Student: The target is an XRE family transcriptional regulator from the Terrabacteria group: MNKQEFQEKYGMELKIARVRKKLTQEQLAEKIDSSSVYIGYVERGLQCPTIYQFLKIANALNINIKDFFKDFLD

The starting antibody Fv, with each chain numbered sequentially, is: VH: EVQLVQSGAEVKKPGESLKISCKGSGYTFTYDEVGWVRQMPGKGLEWMGVINPDNSDTRYSPSFQGQVTISADKSISTAYLQWSSLKASDTAMYYCARDGVREIGGVYTTGMDVWGKGTTVTVSS VL: QSVLTQPPSASGTPGQRVTISCSGSSSNSITGGVYWYQQLPGTAPKLFIYRNNNRPSGVPDRFSGSKSGTSASLAISGLRSEDEADYYCAALDSSLDAIVFGTGTKVTVL

This is the structural model for those sequences.
Amino acid sequence: MNKQEFQEKYGMELKIARVRKKLTQEQLAEKIDSSSVYIGYVERGLQCPTIYQFLKIANALNINIKDFFKDFLD
Amino acid sequence: EVQLVQSGAEVKKPGESLKISCKGSGYTFTYDEVGWVRQMPGKGLEWMGVINPDNSDTRYSPSFQGQVTISADKSISTAYLQWSSLKASDTAMYYCARDGVREIGGVYTTGMDVWGKGTTVTVSS
Amino acid sequence: QSVLTQPPSASGTPGQRVTISCSGSSSNSITGGVYWYQQLPGTAPKLFIYRNNNRPSGVPDRFSGSKSGTSASLAISGLRSEDEADYYCAALDSSLDAIVFGTGTKVTVL
């Protein structure tokens, strides 16, 4: 999986996780002290979050990290 | 039932303004983006732009930047497409579509999965 | 600006397999997943394939999608008369942060 494929898949999984928690992009951004513009870029696969930013997102969404990344590696 | 209900057909003259609407129901309007798609008579689909109704963050196709305004009123679950001065070349069908996430039986669908029926705009002298 | 090129038409007899190509003009025009929409005459488009090869609920399994490099493909196996429609690919152009539709393919059932 190259970087672009990773970002596309990551962005899609993040969007699903957020909508499942019934949060808007603005509400998620507020929970992690970020901006809705940034959340939008990540969800569209245009940016790759740092590990720190992902951990804040995972805490805010109560993400099981194993389940989230289950199908990322071939 | 998730629906996007669009305003009725419009017949206008060049130079007139117009604002058409797209009302969402059956889902939380602020969770997903609303996109606008133009289809000129006998032609293909053209993505015009999209809005996040929660904060009114808007993105436009370069072909439509400065040509139209996309807006939303989240208190009534409605998105809008508007022209300050119509041209004959604006004659087209205009669709709105939800760009969102939908779960059915553990399967998640993304993309423009719900479309309005379209609003026909005719601009002629 | 990016263009997603499709053949203007494709045709087959009932039961045949029809394949529609979707080609990007640059490598960054299909970096997001590729989507396919069916448009029956006089109706709004309907999502048939999302993120390259996934079918929404209710879309027959005879529709399949694939992507390779800057090109994507929609295949219709077991062609039926109700498949006669216009088909559009779509993708996010990452350099423009804008969705681009393909030029469209009219499928005719002979």
């Amino acid at each position: 999986m190259n970087k672009q494929e990773f970002q596309e898949k990551y962005g899609m999984e993040l969007k699903i996780a957020r909508v499942r928690k019934k949060l808007t992009q603005e509400q998620l951004a507020e929970k992690i002290d970020s901006s809705s513009v940034y959340i939008g870029y990540v969800e569209r696969g245009l940016q790759c979050p740092t590990i720190y930013q992902f951990l804040k997102i995972a805490n805010a969404l109560n993400i099981n990290i194993k389940d989230f990344f289950k199908d990322f590696l071939d | 039932e998730v629906q996007l209900v669009q305003s009725g057909a419009e017949v206008k003259k060049p130079g007139e303004s117009l604002k058409i609407s797209c009302k969402g129901s059956g889902y939380t309007f602020t969770y997903d983006e609303v996109g606008w798609v133009r289809q000129m008579p006998g032609k293909g689909l053209e993505w015009m732009g999209v809005i996040n109704p929660d904060n009114s963050d808007t993105r436009y196709s370069p072909s439509f930047q400065g040509q139209v305004t996309i807006s939303a009123d989240k208190s009534i679950s409605t998105a809008y497409l508007q022209w300050s001065s119509l041209k004959a070349s604006d004659t087209a069908m205009y669709y709105c579509a939800r760009d969102g996430v939908r779960e059915i039986g553990g399967v998640y669908t993304t993309g423009m999965d719900v479309w309005g029926k379209g609003t026909t705009v005719t601009v002629s002298s | 600006q990016s263009v997603l090129t499709q053949p203007p038409s494709a045709s087959g007899t009932p039961g045949q397999r029809v394949t529609i190509s979707c080609s990007g003009s640059s490598s960054n025009s299909i970096t997001g997943g590729v989507y396919w929409y069916q448009q029956l005459p006089g109706t709004a488009p309907k999502l048939f394939i999302y993120r390259n090869n996934n079918r929404p609920s209710g879309v027959p399994d005879r529709f399949s999608g694939s992507k390779s490099g800057t090109s994507a493909s929609l295949a219709i196996s077991g062609l039926r008369s109700e498949d006669e429609a216009d088909y559009y690919c779509a993708a996010l152009d990452s350099s423009l942060d804008a969705i681009v539709f393909g030029t469209g393919t009219k499928v005719t059932v002979l």

All structures and binding outcomes here are predicted from modeled complexes, not measured.

The first round combines heavy Y31R, D99N and G100L. Y31 lies against target K22, L23 and T24, while D99 and G100 graze K15. Is this variant a poorer predicted binder?

Tutor: Yes, far poorer, with no reliable pose. Adding positive charge and removing an acid near the target's lysines may be unfavorable, but the mutations can't be separated.

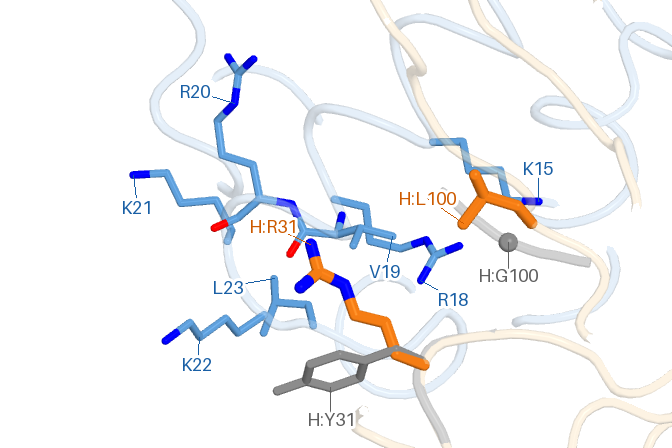
Heavy Y31R and G100L near target K15 and K22, overlaid on the earlier pose, with old side chains gray, new ones orange and target residues blue. Only one of the repeated predictions is pictured each time, with dashes for its possible hydrogen bonds; some don't hold up in repeat predictions, and the text doesn't count them.

Student: Heavy R59, in CDR-H2, presses against target R44, another positive charge. Does R59Y cost us any binding?

Tutor: No, it brings a large predicted gain and becomes the template, our best design so far. Tyrosine rests against target Y41 and R44, and heavy D57 gains a hydrogen bond to S36. Relief of charge repulsion probably helps.

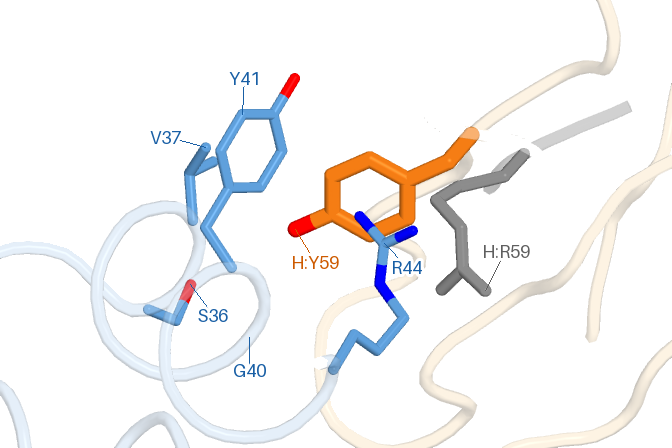
Heavy R59Y beside target Y41 and R44.

Student: Heavy Y108, in CDR-H3, touches target I16 and hydrogen-bonds to R20. Is Y108L tolerated?

Tutor: Yes, predicted affinity is about unchanged, so the template stays. Leucine loses the hydrogen bond but meets target M12 and I16, so nonpolar contact seems sufficient.

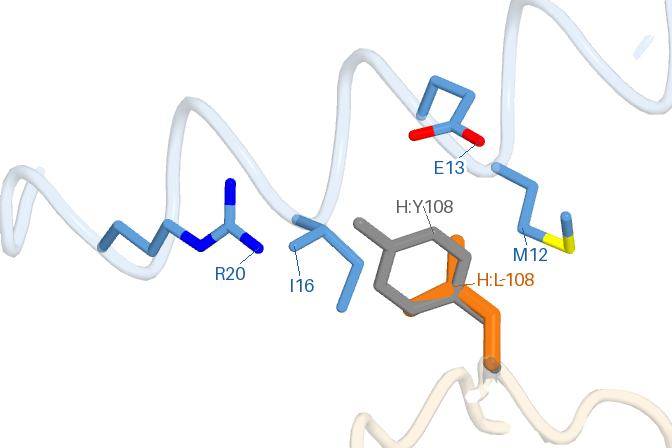
Heavy Y108L among target M12, I16 and R20.

Student: Heavy D54 hydrogen-bonds to target T24, near the acidic E26, and heavy G100 skims K15. Would D54S with G100T be a gain or a loss?

Tutor: A large predicted loss. Serine holds no steady contact, threonine adds none, and heavy Y31 loses contacts with target R18 and L23. The lost bond or the replaced glycine could be responsible.

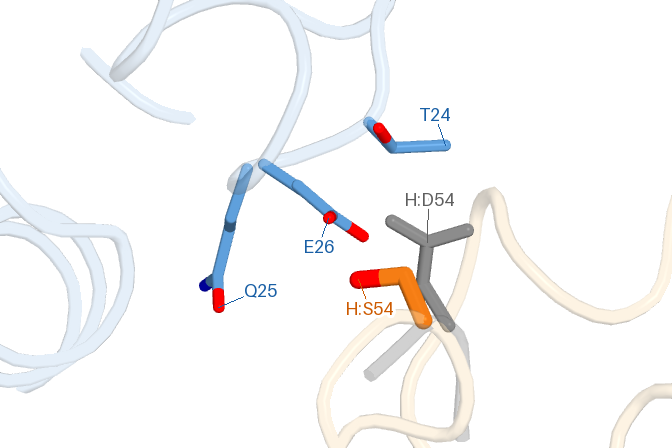
Heavy D54S near target T24 and E26.

Student: Evaluate heavy D54Y with Y59T, changing the residues that meet target T24 and the Y41–R44 patch.

Tutor: It probably falls far below the template, and the model finds no dependable pose. A ring at heavy 54 might crowd the interface, but neither mutation is isolated.

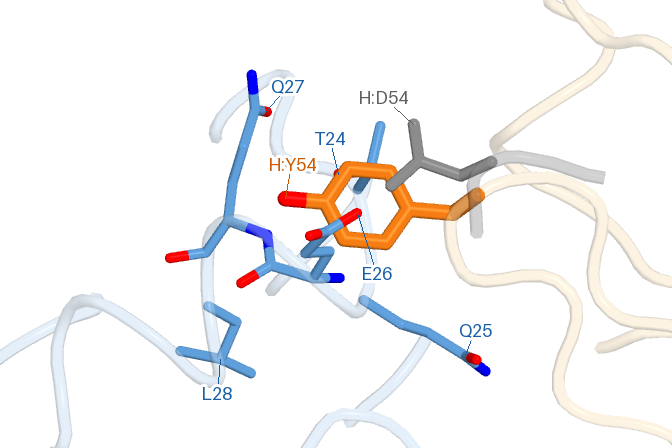
Heavy D54Y near target T24 and E26, overlaid on the earlier pose.

Student: Heavy Y31 spans target V19 and K22 through T24, and light T31 makes a backbone hydrogen bond to N2. Is heavy Y31N with light T31I a poorer binder?

Tutor: Yes, much poorer by prediction, and its placement is uncertain. Asparagine may be too small to cover the tyrosine's patch, though the light mutation could also contribute.

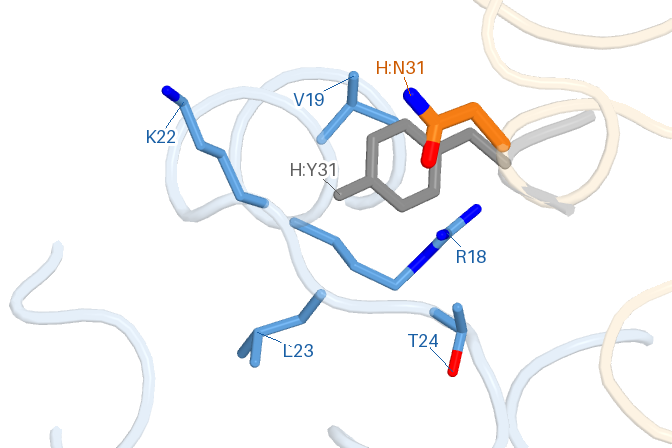
Heavy Y31N near target V19 and K22, overlaid on the earlier pose.

Student: Heavy Y59 covers target Y41 and R44. In CDR-L1, light G32 brushes Q4, E5 and E8, and the backbone of G33 bonds to E8. Does heavy Y59R with light G32R and G33F cost us anything?

Tutor: No, predicted binding holds, and we keep the template. Light R32 forms a salt bridge with target E8, and F33 lies across E5, E8 and K9. These contacts may offset the restored repulsion at R44.

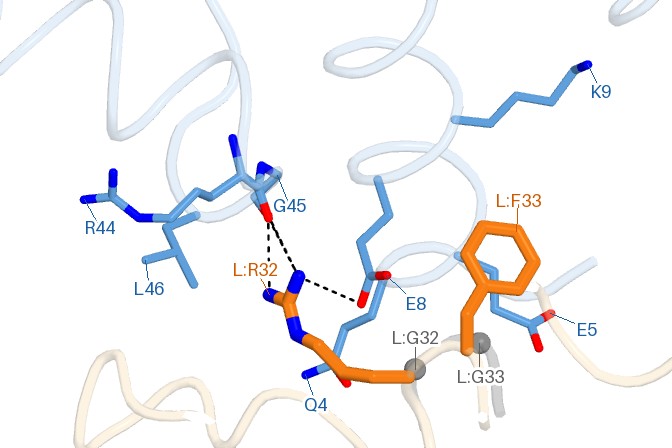
Light G32R and G33F near target E5, E8 and K9.

Student: Are heavy D54S, heavy Y108L and light G33F tolerated together? The old residues hydrogen-bond to target T24, R20 and E8, respectively.

Tutor: Yes, predicted affinity even improves, and all three enter the template. Heavy S54 touches T24 and L108 touches I16. Light F33 keeps the backbone bond and adds a ring against E5, E8 and K9, a plausible but unisolated source of the gain. Since D54S is acceptable here, G100T looks more suspect in the earlier pair.

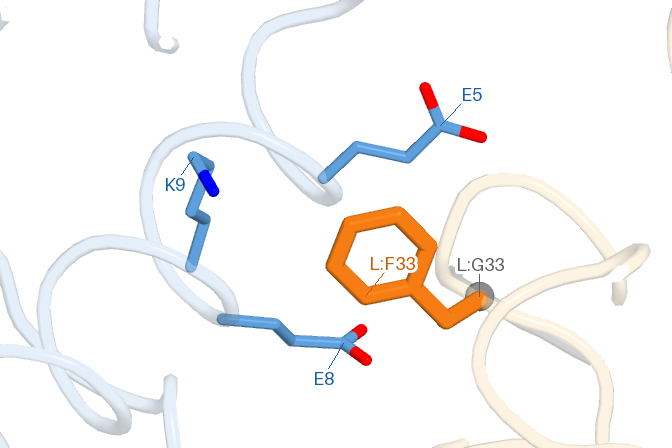
Light G33F against target E5, E8 and K9.

Student: Would heavy Y31K, Y59F and V101M be a gain or a loss? Y31 covers target V19 and K22 through T24, Y59 meets Y41 and R44, and V101 meets K15 and I16.

Tutor: A predicted loss. Phenylalanine preserves its contacts and methionine adds target M12, but lysine retains only V19. That shrunken patch is the likeliest cause.

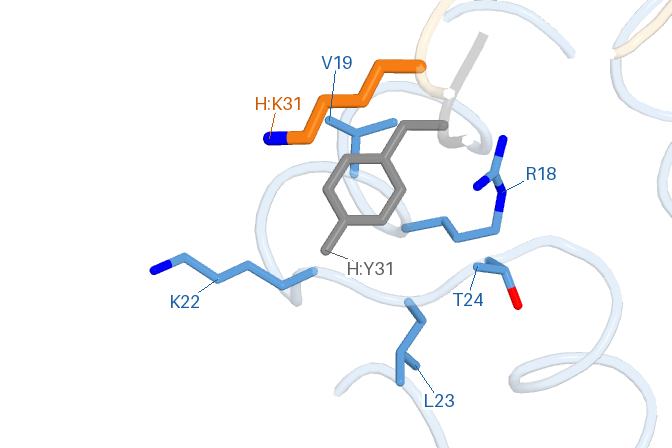
Heavy Y31K near target V19, K22 and T24.

Student: Evaluate heavy Y31I with light L92H. The tyrosine also hydrogen-bonds to target K22's backbone, and the CDR-L3 leucine touches E8 and L46.

Tutor: It probably underperforms by a wide margin. Isoleucine covers the same residues without that bond, and the more polar histidine trades E8 for Q4. Either could matter, but these modest changes hardly explain so large a drop.

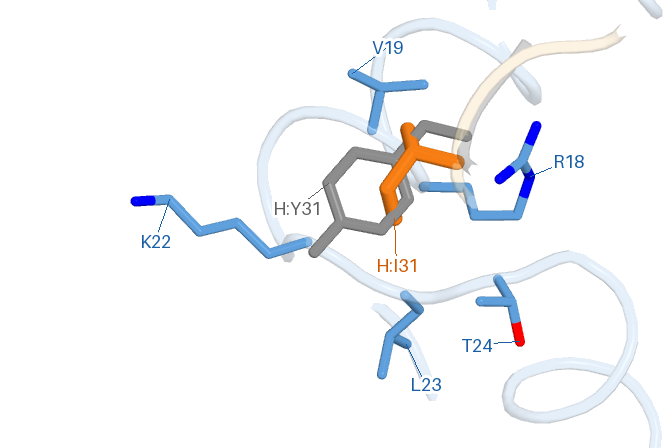
Heavy Y31I beside target V19 and K22.

Student: Light G32 skims target Q4, E5 and E8, R51 touches M12, and L92 meets E8 and L46. Do light G32Y, R51M and L92N make a poorer binder?

Tutor: Yes, the prediction is poorer. Tyrosine adds contacts from target M1 to K9 and methionine keeps M12, but asparagine gives up L46 while hydrogen-bonding to E8. Lost nonpolar contact may outweigh the additions.

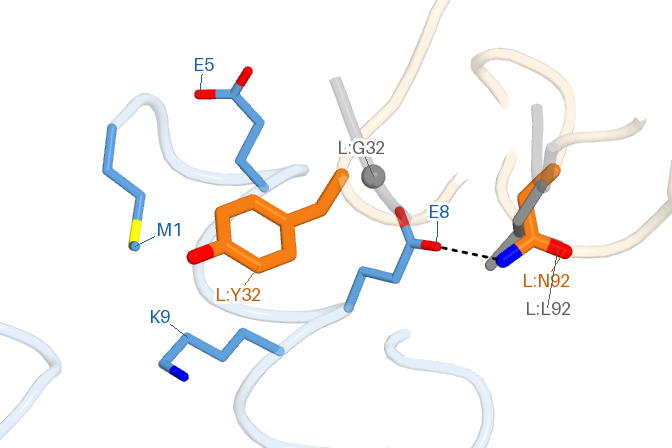
Light G32Y and L92N near target E5, E8 and K9, with the old binder overlaid on the new pose.

Student: Does heavy Y59N, removing the ring from target Y41 and R44, cost us binding?

Tutor: No, predicted binding holds, and the template keeps tyrosine. Asparagine only grazes target R44 and L46. The earlier gain thus probably owes more to removing arginine than to adding a ring.

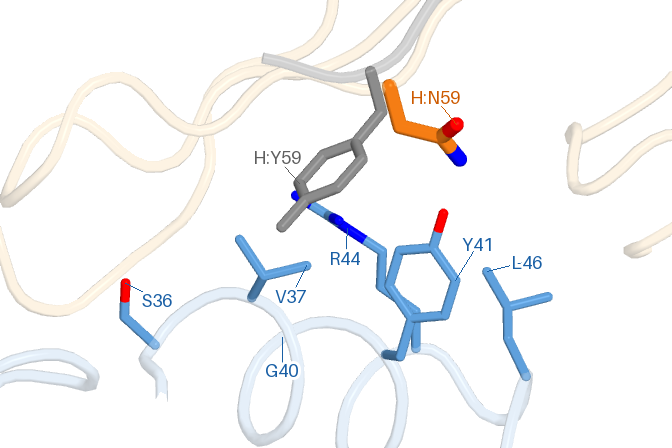
Heavy Y59N near target Y41, R44 and L46.

Student: Heavy D32 forms a salt bridge with target K15, and the backbone of heavy D99 bonds to that lysine. Are D32E and D99E tolerated?

Tutor: Yes, predicted affinity improves, and both join the template. E32 keeps its bridge, while E99 makes one with target R44. Glutamate's extra reach likely helps, though the two share the credit.

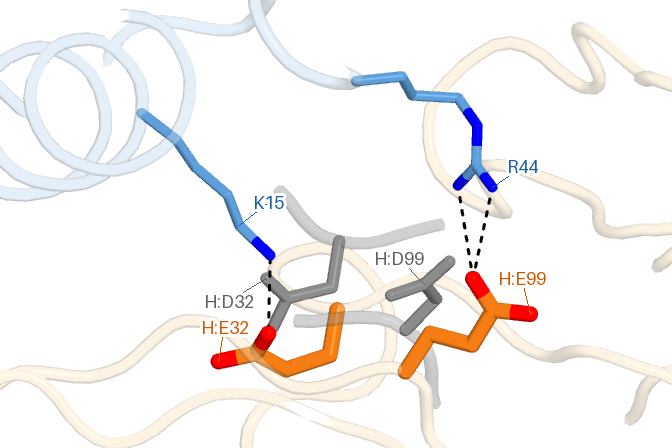
Heavy D32E and D99E with target K15 and R44.

Student: Light D97 rests against target L46. Would D97L be a gain or a loss?

Tutor: Neither, by prediction, so aspartate stays. Leucine touches the same residue, suggesting the charge matters little here.

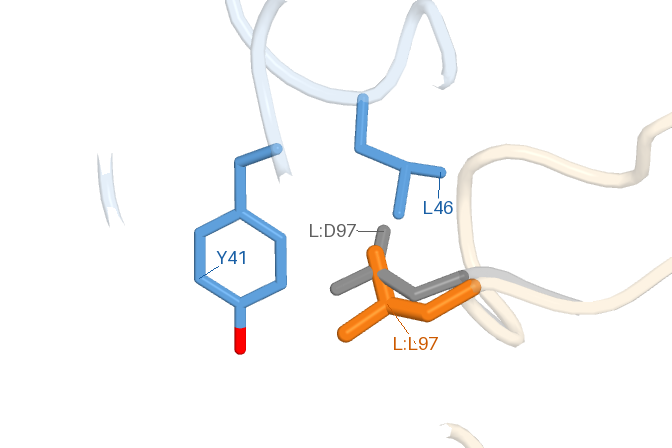
Light D97L near target Y41 and L46.

Student: Evaluate light Y35M, where the tyrosine only just reaches target M12.

Tutor: It probably underperforms the template. Methionine makes no lasting contact, and other contacts shift, with heavy N55 losing target E26. The ring may support the surrounding loops, since its direct contact explains little.

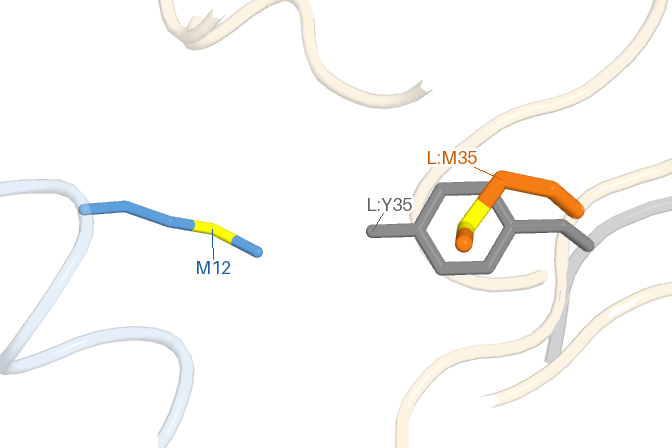
Light Y35M near target M12.

Student: Heavy Y31 now meets target K15 and V19, heavy S54 brushes E26, and light S94 brushes Q4. Do heavy Y31F and S54Y with light S94T make a poorer binder?

Tutor: Yes, far poorer in the model, with no trustworthy pose. Both variants with tyrosine at heavy 54 end this way, hinting at crowding, though both carry other mutations.

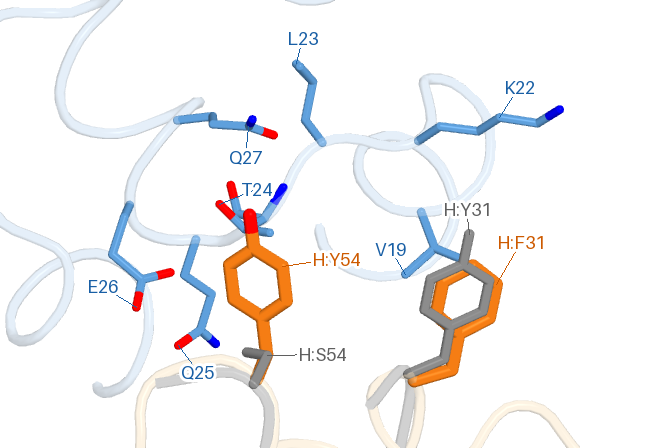
Heavy Y31F and S54Y near target V19 and E26, overlaid on the earlier pose.

Student: Heavy E103 forms a salt bridge with target R20 and touches I16, close to E13. Heavy T110 touches M12. Does E103D with T110V cost us anything?

Tutor: Yes, predicted binding falls sharply. The shorter aspartate keeps the bridge but loses I16, while valine still meets M12. Reduced reach or the missing threonine hydroxyl may unsettle CDR-H3.

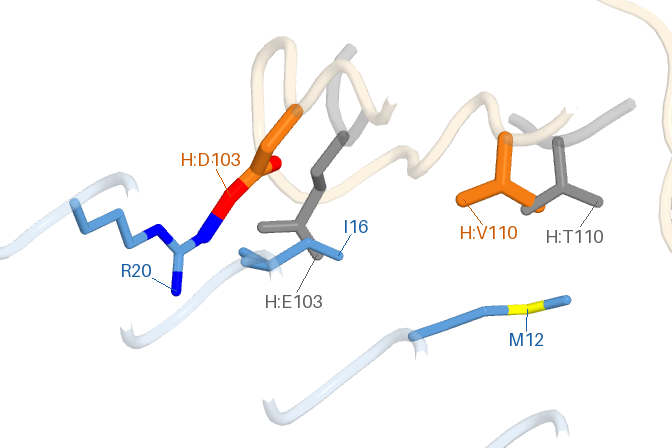
Heavy E103D and T110V near target M12, I16 and R20.

Student: Which design is best overall, and what does this target want?

Tutor: The best carries heavy D32E, D54S, R59Y, D99E and Y108L with light G33F, and is predicted to bind far better than the start: VH: EVQLVQSGAEVKKPGESLKISCKGSGYTFTYEEVGWVRQMPGKGLEWMGVINPSNSDTYYSPSFQGQVTISADKSISTAYLQWSSLKASDTAMYYCAREGVREIGGVLTTGMDVWGKGTTVTVSS VL: QSVLTQPPSASGTPGQRVTISCSGSSSNSITGFVYWYQQLPGTAPKLFIYRNNNRPSGVPDRFSGSKSGTSASLAISGLRSEDEADYYCAALDSSLDAIVFGTGTKVTVL

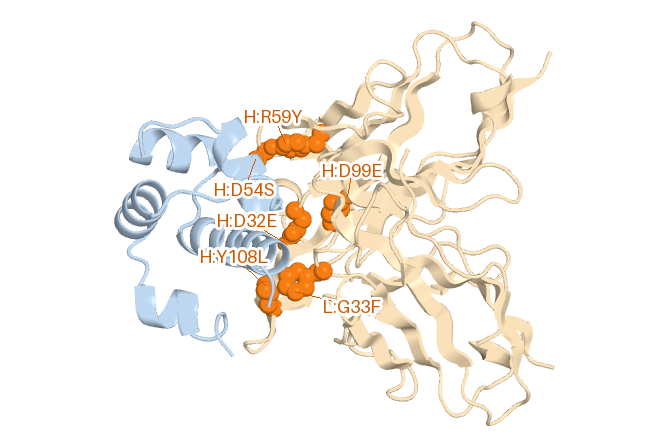
The final complex, with the target pale blue, the binder pale orange and the changed side chains as orange spheres.

Tutor: The predictions favor glutamates facing the target's basic residues: heavy E32 at K15, E33 and E99 at R44, and E103 at R20. Heavy 59, beside R44, does well with a neutral residue, either tyrosine or asparagine.

They also favor nonpolar contact with target M12 and I16 from heavy V101 and L108, a ring at light 33 across E5, E8 and K9, and leucine at light 92 against L46. Light 97 accepts aspartate or leucine.

Avoid arginine at heavy 59, and keep light Y35. Be wary of replacing heavy Y31 or G100, putting tyrosine at heavy 54, or changing heavy E103 and T110, although that evidence comes only from combined mutations.